# Side-chain changes in a minibinder against pyroglutamyl-peptidase I

The binder covered a surface of pyroglutamyl-peptidase I from Euryarchaeota where hydrophobic strand residues lay among loops rich in polar and charged side chains. The 67-residue minibinder met this surface with two helices and the loop between them. All structures and changes in binding described here came from computation, not from experiment.

Target sequence: MEKVLLTGFESFGKEKINPSGIVAKKMHGRNIGGRKIISHVLPVTYDCGKIIHREIEDIDPQYIVSLGLAGKRNQITLERVAINMTSENKKIFEDGPDAYFSLLPLEDILKELHKNNIPARISNFAGTYICNYVMYYTLHYLRYNDLDIKAGFIHIPYIPEQVLDRDLPSMSLETIERGIEIAVRAL

Starting binder: GLTTSEQVIVLFLEDLDDDDDDGEDQIRAITRFLAAHHPDLAKQFKAVKNDPAGRKAFAEQFIEALQ

In silico complex, binder last:
């Protein structure tokens, strides 16, 4: 049975929850589309790279789907590219290429999300902090070690509970969960 | 074909949104990749990076030059 490593993040800053961690936890151990989901909730620190490295060795997955919160977006966003850059304008890997493109079937995933009435788009910018770092690190590690694993990153909105008194977009947790389930099934 | 840096520059120029805080980070990435591979264009971009019309004109010229 094929395995999917599904990651999300712990809460960070002033946010008491992180829906990416909640979704990852809720999907852990499930069988979706003939694939076993093995989840890990990552810290919002650069230590997350070493954790992903360890999880890949322990699990030997065929797919890696990493989730993160993008609080100003009103859609599930499928990240096309990760760049070799930190928020401090340094390279993640000095000898790495400028960018890696997602290895997930983004167009197929997008089609299935829209078929199921879930707002989604392909995004060209994953940021320059931990989410971009996770995506770049993972893809670089796979390429450097010549591993035949398909990896990518999906950003999800706030859930309404996080924005009750803020004029910011949100998506219900249930819709996000259905979206990620559809994405995994489309792999 | 396009280099990886050129592909990213094009993608970011097409994706820029003046109302999005990510725009500053995208501009910084565009500037860095241009400086590394096309330093004269990096200078030109810096002159217009905070002007939406100027960025659009730069994007059109950059994409045309890659053909």
């Amino acid at each position: 049975m094929e395995k999917v490593l599904l990651t999300g993040f712990e809460s960070f800053g002033k946010e008491k929850i992180n829906p990416s961690g909640i979704v990852a936890k809720k999907m852990h151990g499930r069988n979706i589309g003939g694939r076993k989901i093995i989840s890990h909730v990552l810290p919002v620190t650069y230590d997350c790279g070493k954790i992903i490295h360890r999880e890949i060795e322990d699990i030997d997955p065929q797919y890696i789907v990493s989730l993160g919160l993008a609080g100003k977006r009103n859609q599930i966003t499928l990240e096309r590219v990760a760049i070799n850059m930190t928020s401090e304008n340094k390279k993640i890997f000095e000898d790495g290429p400028d960018a890696y493109f997602s290895l997930l079937p983004l167009e197929d995933i997008l089609k299935e999300l829209h078929k199921n009435n879930i707002p989604a788009r392909i995004s060209n910018f994953a940021g320059t902090y931990i989410c971009n770092y996770v995506m770049y690190y993972t893809l670089h590690y796979l390429r450097y070690n010549d591993l035949d694993i398909k990896a990518g990153f999906i950003h999800i909105p706030y859930i309404p509970e996080q924005v009750l008194d803020r004029d910011l977009p949100s998506m219900s947790l249930e819709t996000i969960e259905r979206g990620i389930e559809i994405a995994v099934r489309a792999l | 074909g396009l280099t990886t840096s050129e592909q990213v520059i094009v993608l970011f120029l097409e994706d820029l949104d003046d109302d999005d805080d990510d725009g500053e980070d995208q501009i910084r990435a565009i500037t860095r990749f241009l400086a590394a591979h096309h330093p004269d264009l990096a200078k030109q971009f810096k002159a217009v990076k905070n002007d939406p019309a100027g960025r659009k004109a730069f994007a059109e010229q950059f994409i045309e030059a890659l053909q």

Binder helix 1 lay against target Arg80, Ile83, Asp98, Ala99, Phe101, Asn124 and Phe125, while helix 2 met Ile83, Met85, Asn89, Asp98, Phe125 and Thr128. Each candidate carried mutations in the binder and was compared with the template, the best design up to that point.

## 1. p.Leu11Tyr/p.Phe33Arg

The candidate p.Leu11Tyr/p.Phe33Arg ranked far worse than the starting design and was set aside. In helix 1, Tyr11 kept the leucine's contacts with target Arg80 and Asn124, reached Phe101 and made a backbone hydrogen bond with Asn124. In helix 2, Arg33 formed a salt bridge and a hydrogen bond with target Asp98 but gave up the phenylalanine's packing on Ile83. Binder Arg28 and Ala29 also left target Met85. The new polar bonds may not have repaid the lost packing, although neither mutation could be blamed alone.

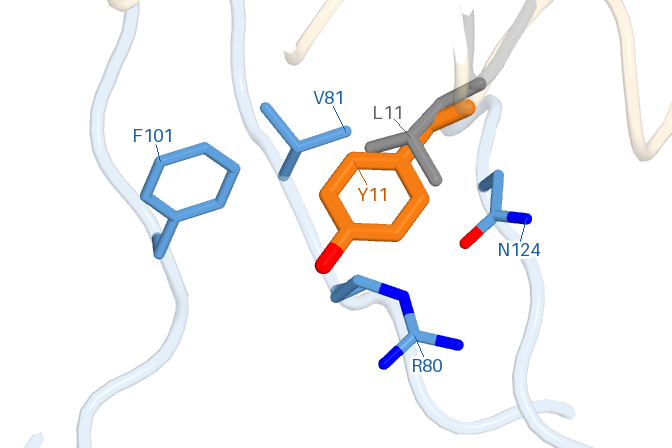
The p.Leu11Tyr site, with the old side chain in gray, the new one in orange and target Arg80, Val81, Phe101 and Asn124 in blue. These views use one predicted model apiece and draw its polar contacts as dashes; the text goes by what most predictions agree on, which may be fewer bonds.

## 2. p.Phe12Trp

The mutation p.Phe12Trp was predicted to be tolerated, with no clear gain, and the template was unchanged. Like phenylalanine, this helix 1 tryptophan rested on target Ile83 and Phe125. It also contacted Asn124 and hydrogen-bonded to its backbone. Binder Val8 gained target Val81 and Phe101, while binder Leu11 lost Arg80. The site appeared to accept either aromatic ring.

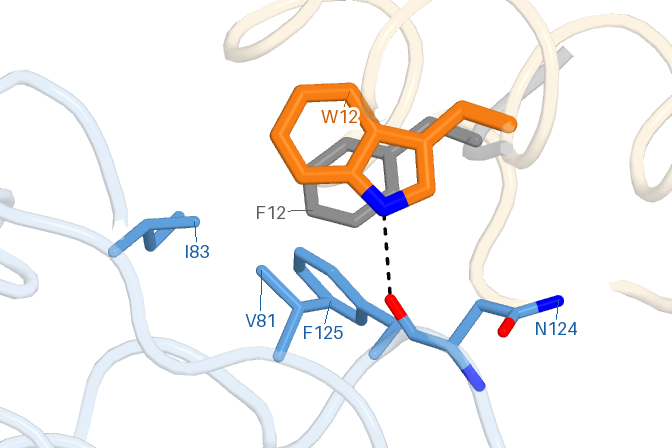
The p.Phe12Trp site beside target Val81, Ile83, Asn124 and Phe125.

## 3. p.Phe33Asp

With p.Phe33Asp, the design ranked far lower and was dropped. Binder Phe33 had packed against target Ile83 and Asp98, but the mutant could not be placed reliably on the target, so its contacts were unknown. Aspartate plausibly removed hydrophobic surface while bringing a negative charge close to that of Asp98.

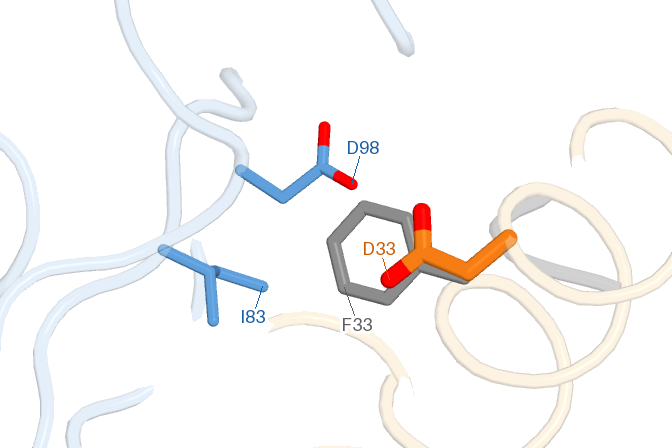
The p.Phe33Asp site with target Ile83 and Asp98.

## 4. p.Arg28Asn

Shortening a helix 2 side chain through p.Arg28Asn was computed to be unfavorable, and arginine was retained. The arginine had lain against target Met85 and Asn89, whereas asparagine only grazed Met85. It was probably too short to span this part of the loop, and a new hydrogen bond from binder Asp15 to the target Asn124 backbone did not compensate.

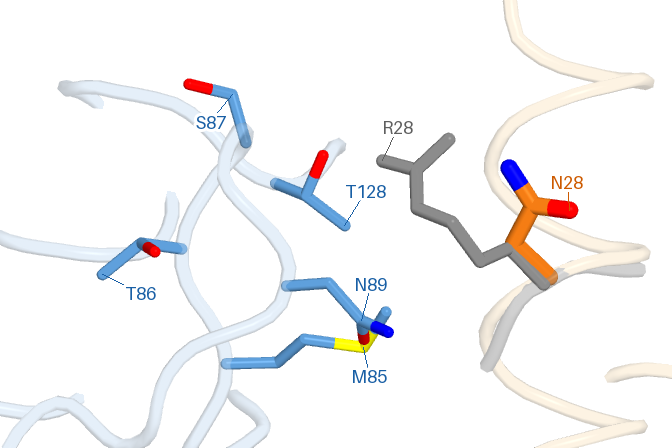
The p.Arg28Asn site facing target Met85, Asn89 and Thr128.

## 5. p.Asp15Glu

The candidate p.Asp15Glu ranked level with the template and was not adopted. The longer acid in helix 1 kept the contact with target Asn124 and added a hydrogen bond to it. Elsewhere, binder Ser5 lost its hydrogen bond to target Asp98, and binder Ala29 left Met85. These changes may have offset one another.

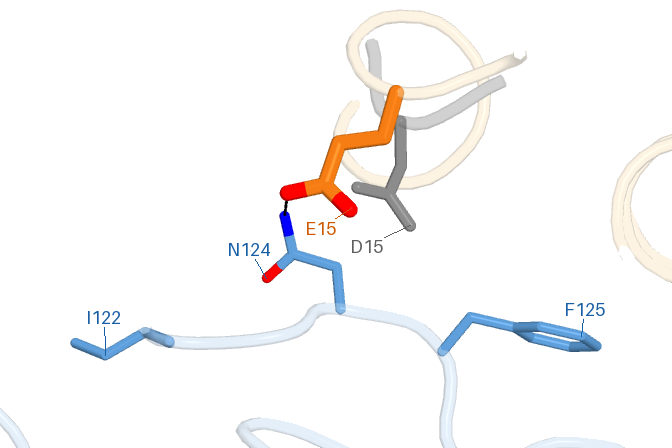
The p.Asp15Glu site near target Ile122, Asn124 and Phe125.

## 6. p.Arg32Gln

Introducing p.Arg32Gln was predicted to be harmless but no improvement, so the template stood. Glutamine packed on target Met85 as arginine had, suggesting that the positive charge contributed little at this helix 2 position. Binder Arg28 gained hydrogen bonds to target Asn89 and Thr128, while binder Ser5 lost its bond to Asp98.

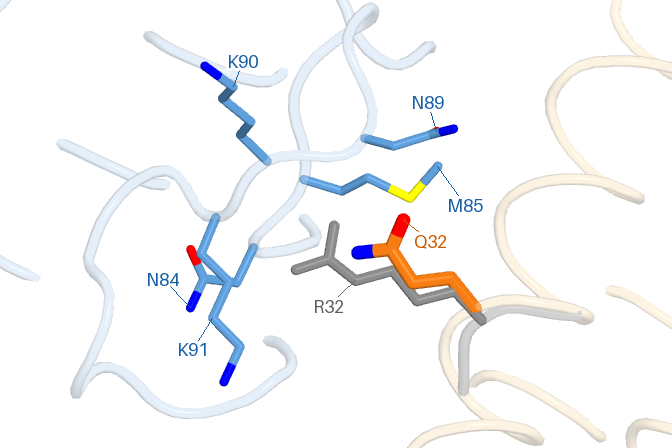
The p.Arg32Gln site with target Met85, Asn89, Lys90 and Lys91.

## 7. p.Arg32Phe

The candidate p.Arg32Phe ranked better and became the template. Where arginine had touched only target Met85, phenylalanine packed against Met85, Asn89 and Lys90. A broad, uncharged ring probably suited the methionine and the aliphatic part of the lysine. Binder Arg28 again hydrogen-bonded to target Asn89. In helix 1, Leu11 moved from target Arg80 and Asn124 to Phe101, and Ser5 exchanged its hydrogen bond with target Asp98 for simple packing.

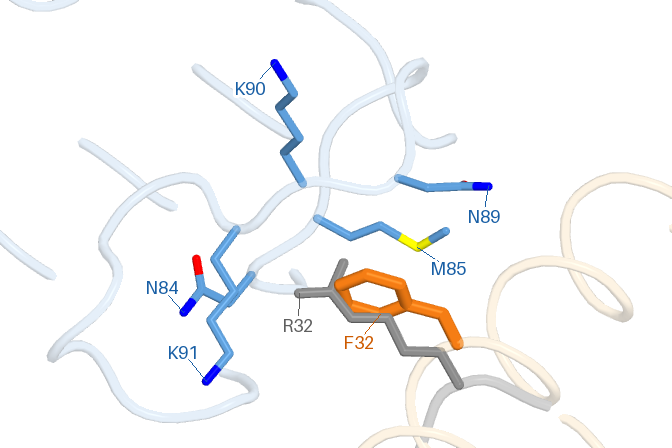
The p.Arg32Phe site with target Met85, Asn89, Lys90 and Lys91.

## 8. p.Asp25Tyr

The mutation p.Asp25Tyr was predicted to be damaging and was discarded. Tyrosine contacted target Phe125, as aspartate had, without finding another partner. Further along helix 2, Arg28 lost its packing on target Asn89 and its hydrogen bond to Thr128, and Ala29 lost target Met85. The bulky ring may have disturbed the seating of the helix.

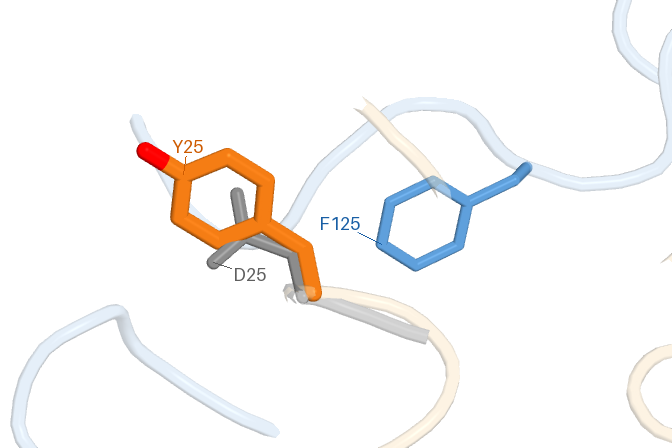
The p.Asp25Tyr site beside target Phe125.

## 9. p.Gln26Ile/p.Phe33Leu

Together, p.Gln26Ile/p.Phe33Leu ranked higher, and both helix 2 mutations joined Phe32 in the template. Ile26 kept the glutamine's contact with target Phe125, offering a nonpolar surface that plausibly suited the ring better. Leu33 remained against target Asp98 but did not reach Ile83, so that contact was evidently dispensable here. In helix 1, Val8 shifted from target Ile83 to Val81 and Phe101, Leu11 returned from Phe101 to Asn124, and Thr4 lost a contact with Asp98. The gain could not be assigned to either mutation alone.

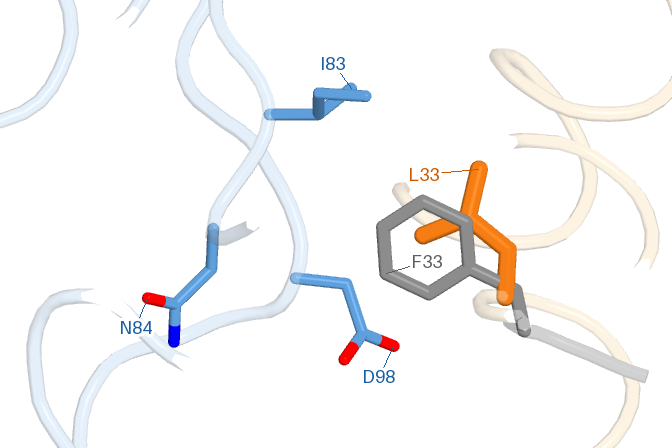
The p.Phe33Leu site near target Ile83, Asn84 and Asp98.

## 10. p.Val8Tyr/p.Arg28Lys

The pair p.Val8Tyr/p.Arg28Lys was computed to be strongly unfavorable and was not kept. Tyr8 retained the valine's contacts with target Val81 and Phe101, and added packing and a hydrogen bond at the Ala99 backbone. Lys28 held only target Met85, losing the arginine's packing on Asn89 and its hydrogen bonds to Asn89 and Thr128. Binder Phe32 lost target Lys90, and binder Thr4 and Ser5 lost packing on Ala99 and Asp98. A need for arginine would agree with candidate 4, but crowding by tyrosine could also have contributed.

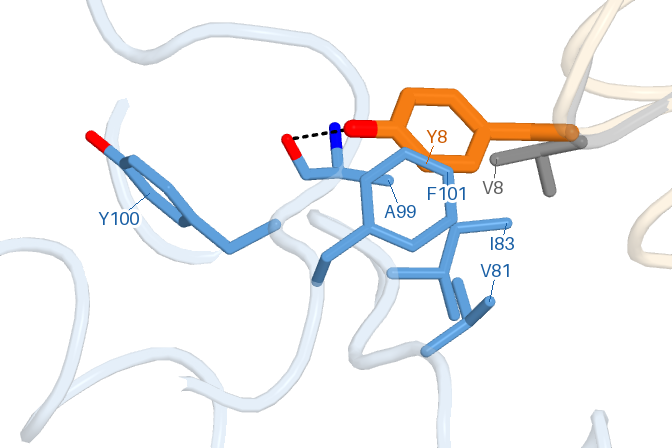
The p.Val8Tyr site among target Val81, Ile83, Ala99 and Phe101.

## 11. p.Thr4Val

No clear change in rank followed p.Thr4Val, and threonine stayed. Both residues, similar in size and branching, packed on target Ala99 near the start of helix 1. The threonine hydroxyl therefore seemed unimportant.

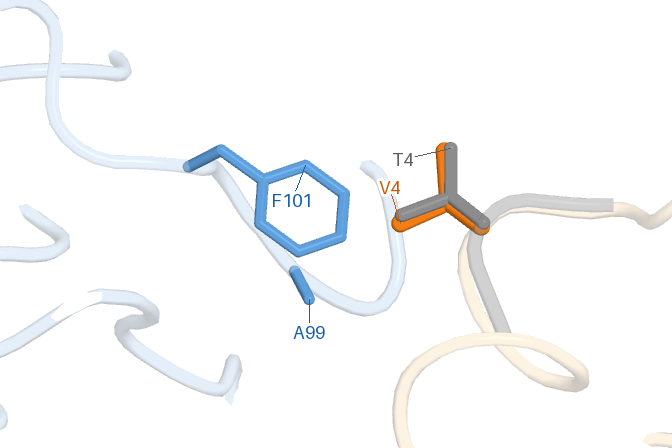
The p.Thr4Val site with target Ala99 and Phe101.

## 12. p.Asp22Glu

The mutation p.Asp22Glu was predicted to be neutral and was not carried forward. In helix 2 of the template, Asp22 formed a salt bridge with target Arg73 and touched Phe125. Glutamate preserved the salt bridge but not the ring contact, suggesting that the latter mattered little at this position.

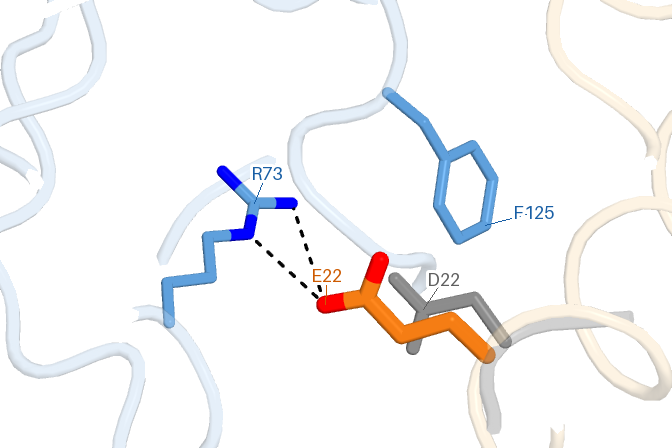
The p.Asp22Glu site with target Arg73 and Phe125.

## 13. p.Thr4His/p.Ser5Ala

The candidate p.Thr4His/p.Ser5Ala ranked worse, leaving the template in place. His4 only brushed target Ala99 and Phe101, where threonine had packed on Ala99. Ala5 stayed against target Asp98 but lacked the serine hydroxyl that had bonded to it. Binder Gln7 lost target Phe101, while binder His37 gained packing on Asp98. Because the serine bond had disappeared in earlier candidates without a fall in rank, a poor histidine fit was plausible, though it was not tested alone.

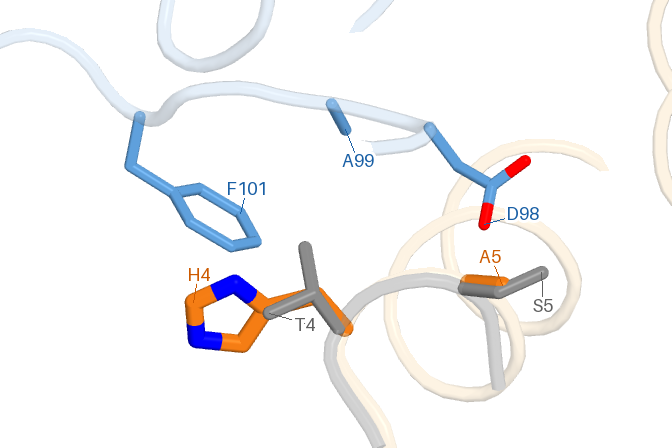
The p.Thr4His/p.Ser5Ala sites facing target Asp98, Ala99 and Phe101.

## 14. p.Phe32Arg

Restoring the original residue with p.Phe32Arg was predicted to be harmful, and phenylalanine was retained. Arginine contacted target Met85 and Asn89 but not Lys90, which the ring had reached. Lost packing, perhaps with repulsion between the positive charges, could account for a result that mirrored candidate 7.

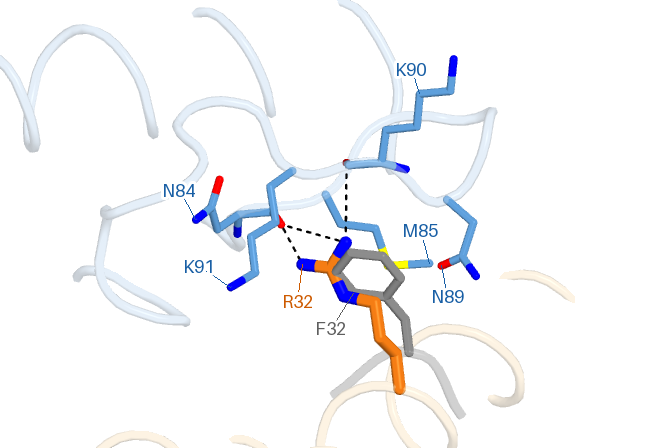
The p.Phe32Arg site with target Met85, Asn89, Lys90 and Lys91.

## 15. p.Asp15Leu/p.Ile26Asn

The combination p.Asp15Leu/p.Ile26Asn ranked far lower and was rejected. Leu15 still touched target Asn124 but could not make the aspartate's hydrogen bond, and Asn26 scarcely reached target Phe125, on which isoleucine had packed. Binder Gln7 and Val8 lost target Phe101, and binder Arg28 lost packing on Asn89, despite some new contacts elsewhere. Each mutation arguably mismatched its partner's polarity, but their effects were not separated.

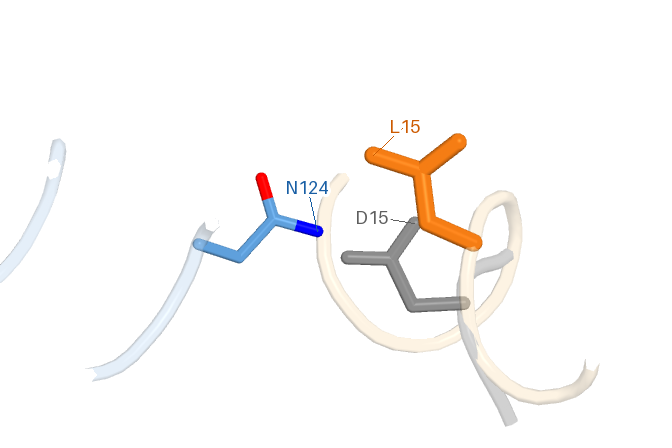
The p.Asp15Leu site beside target Asn124.

## The final design and the target's preferences

The best design was candidate 9, carrying p.Gln26Ile/p.Arg32Phe/p.Phe33Leu. It ranked better than the starting binder, and its interface was predicted with confidence.

Final binder: GLTTSEQVIVLFLEDLDDDDDDGEDIIRAITFLLAAHHPDLAKQFKAVKNDPAGRKAFAEQFIEALQ

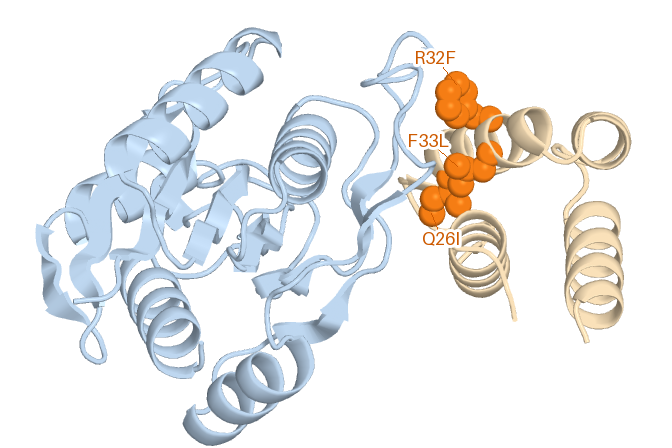
The final complex, with the target in pale blue, the binder in pale orange and the side chains changed from the start as orange spheres.

The predictions favored hydrophobic packing supported by well-placed polar groups. The clearest preferences were for phenylalanine at binder position 32, against target Met85, Asn89 and Lys90, and for arginine at 28, reaching Met85, Asn89 and Thr128. Isoleucine at 26, on target Phe125, and leucine at 33, beside Asp98, were favored as a pair.

In helix 1, the models supported threonine or valine at position 4 on target Ala99, and an aromatic ring at 12 on Ile83 and Phe125. Binder Val8 covered target Val81 and Phe101. Either acid served at binder position 15, by target Asn124, and at 22, by Arg73. Binder Asp21 paired with target Lys72, and binder Ser5 and His37 bonded to Asp98, though none of the three was varied alone.

The predictions argued against aspartate at binder position 33, asparagine at 28, tyrosine at 25 and a return to arginine at 32. With less certainty, because they were tested only in pairs, they disfavored histidine at 4 with alanine at 5, tyrosine at 8 with lysine at 28, tyrosine at 11 with arginine at 33, and leucine at 15 with asparagine at 26. An added hydrogen bond or salt bridge did not reliably improve predicted binding, particularly when packing was lost elsewhere.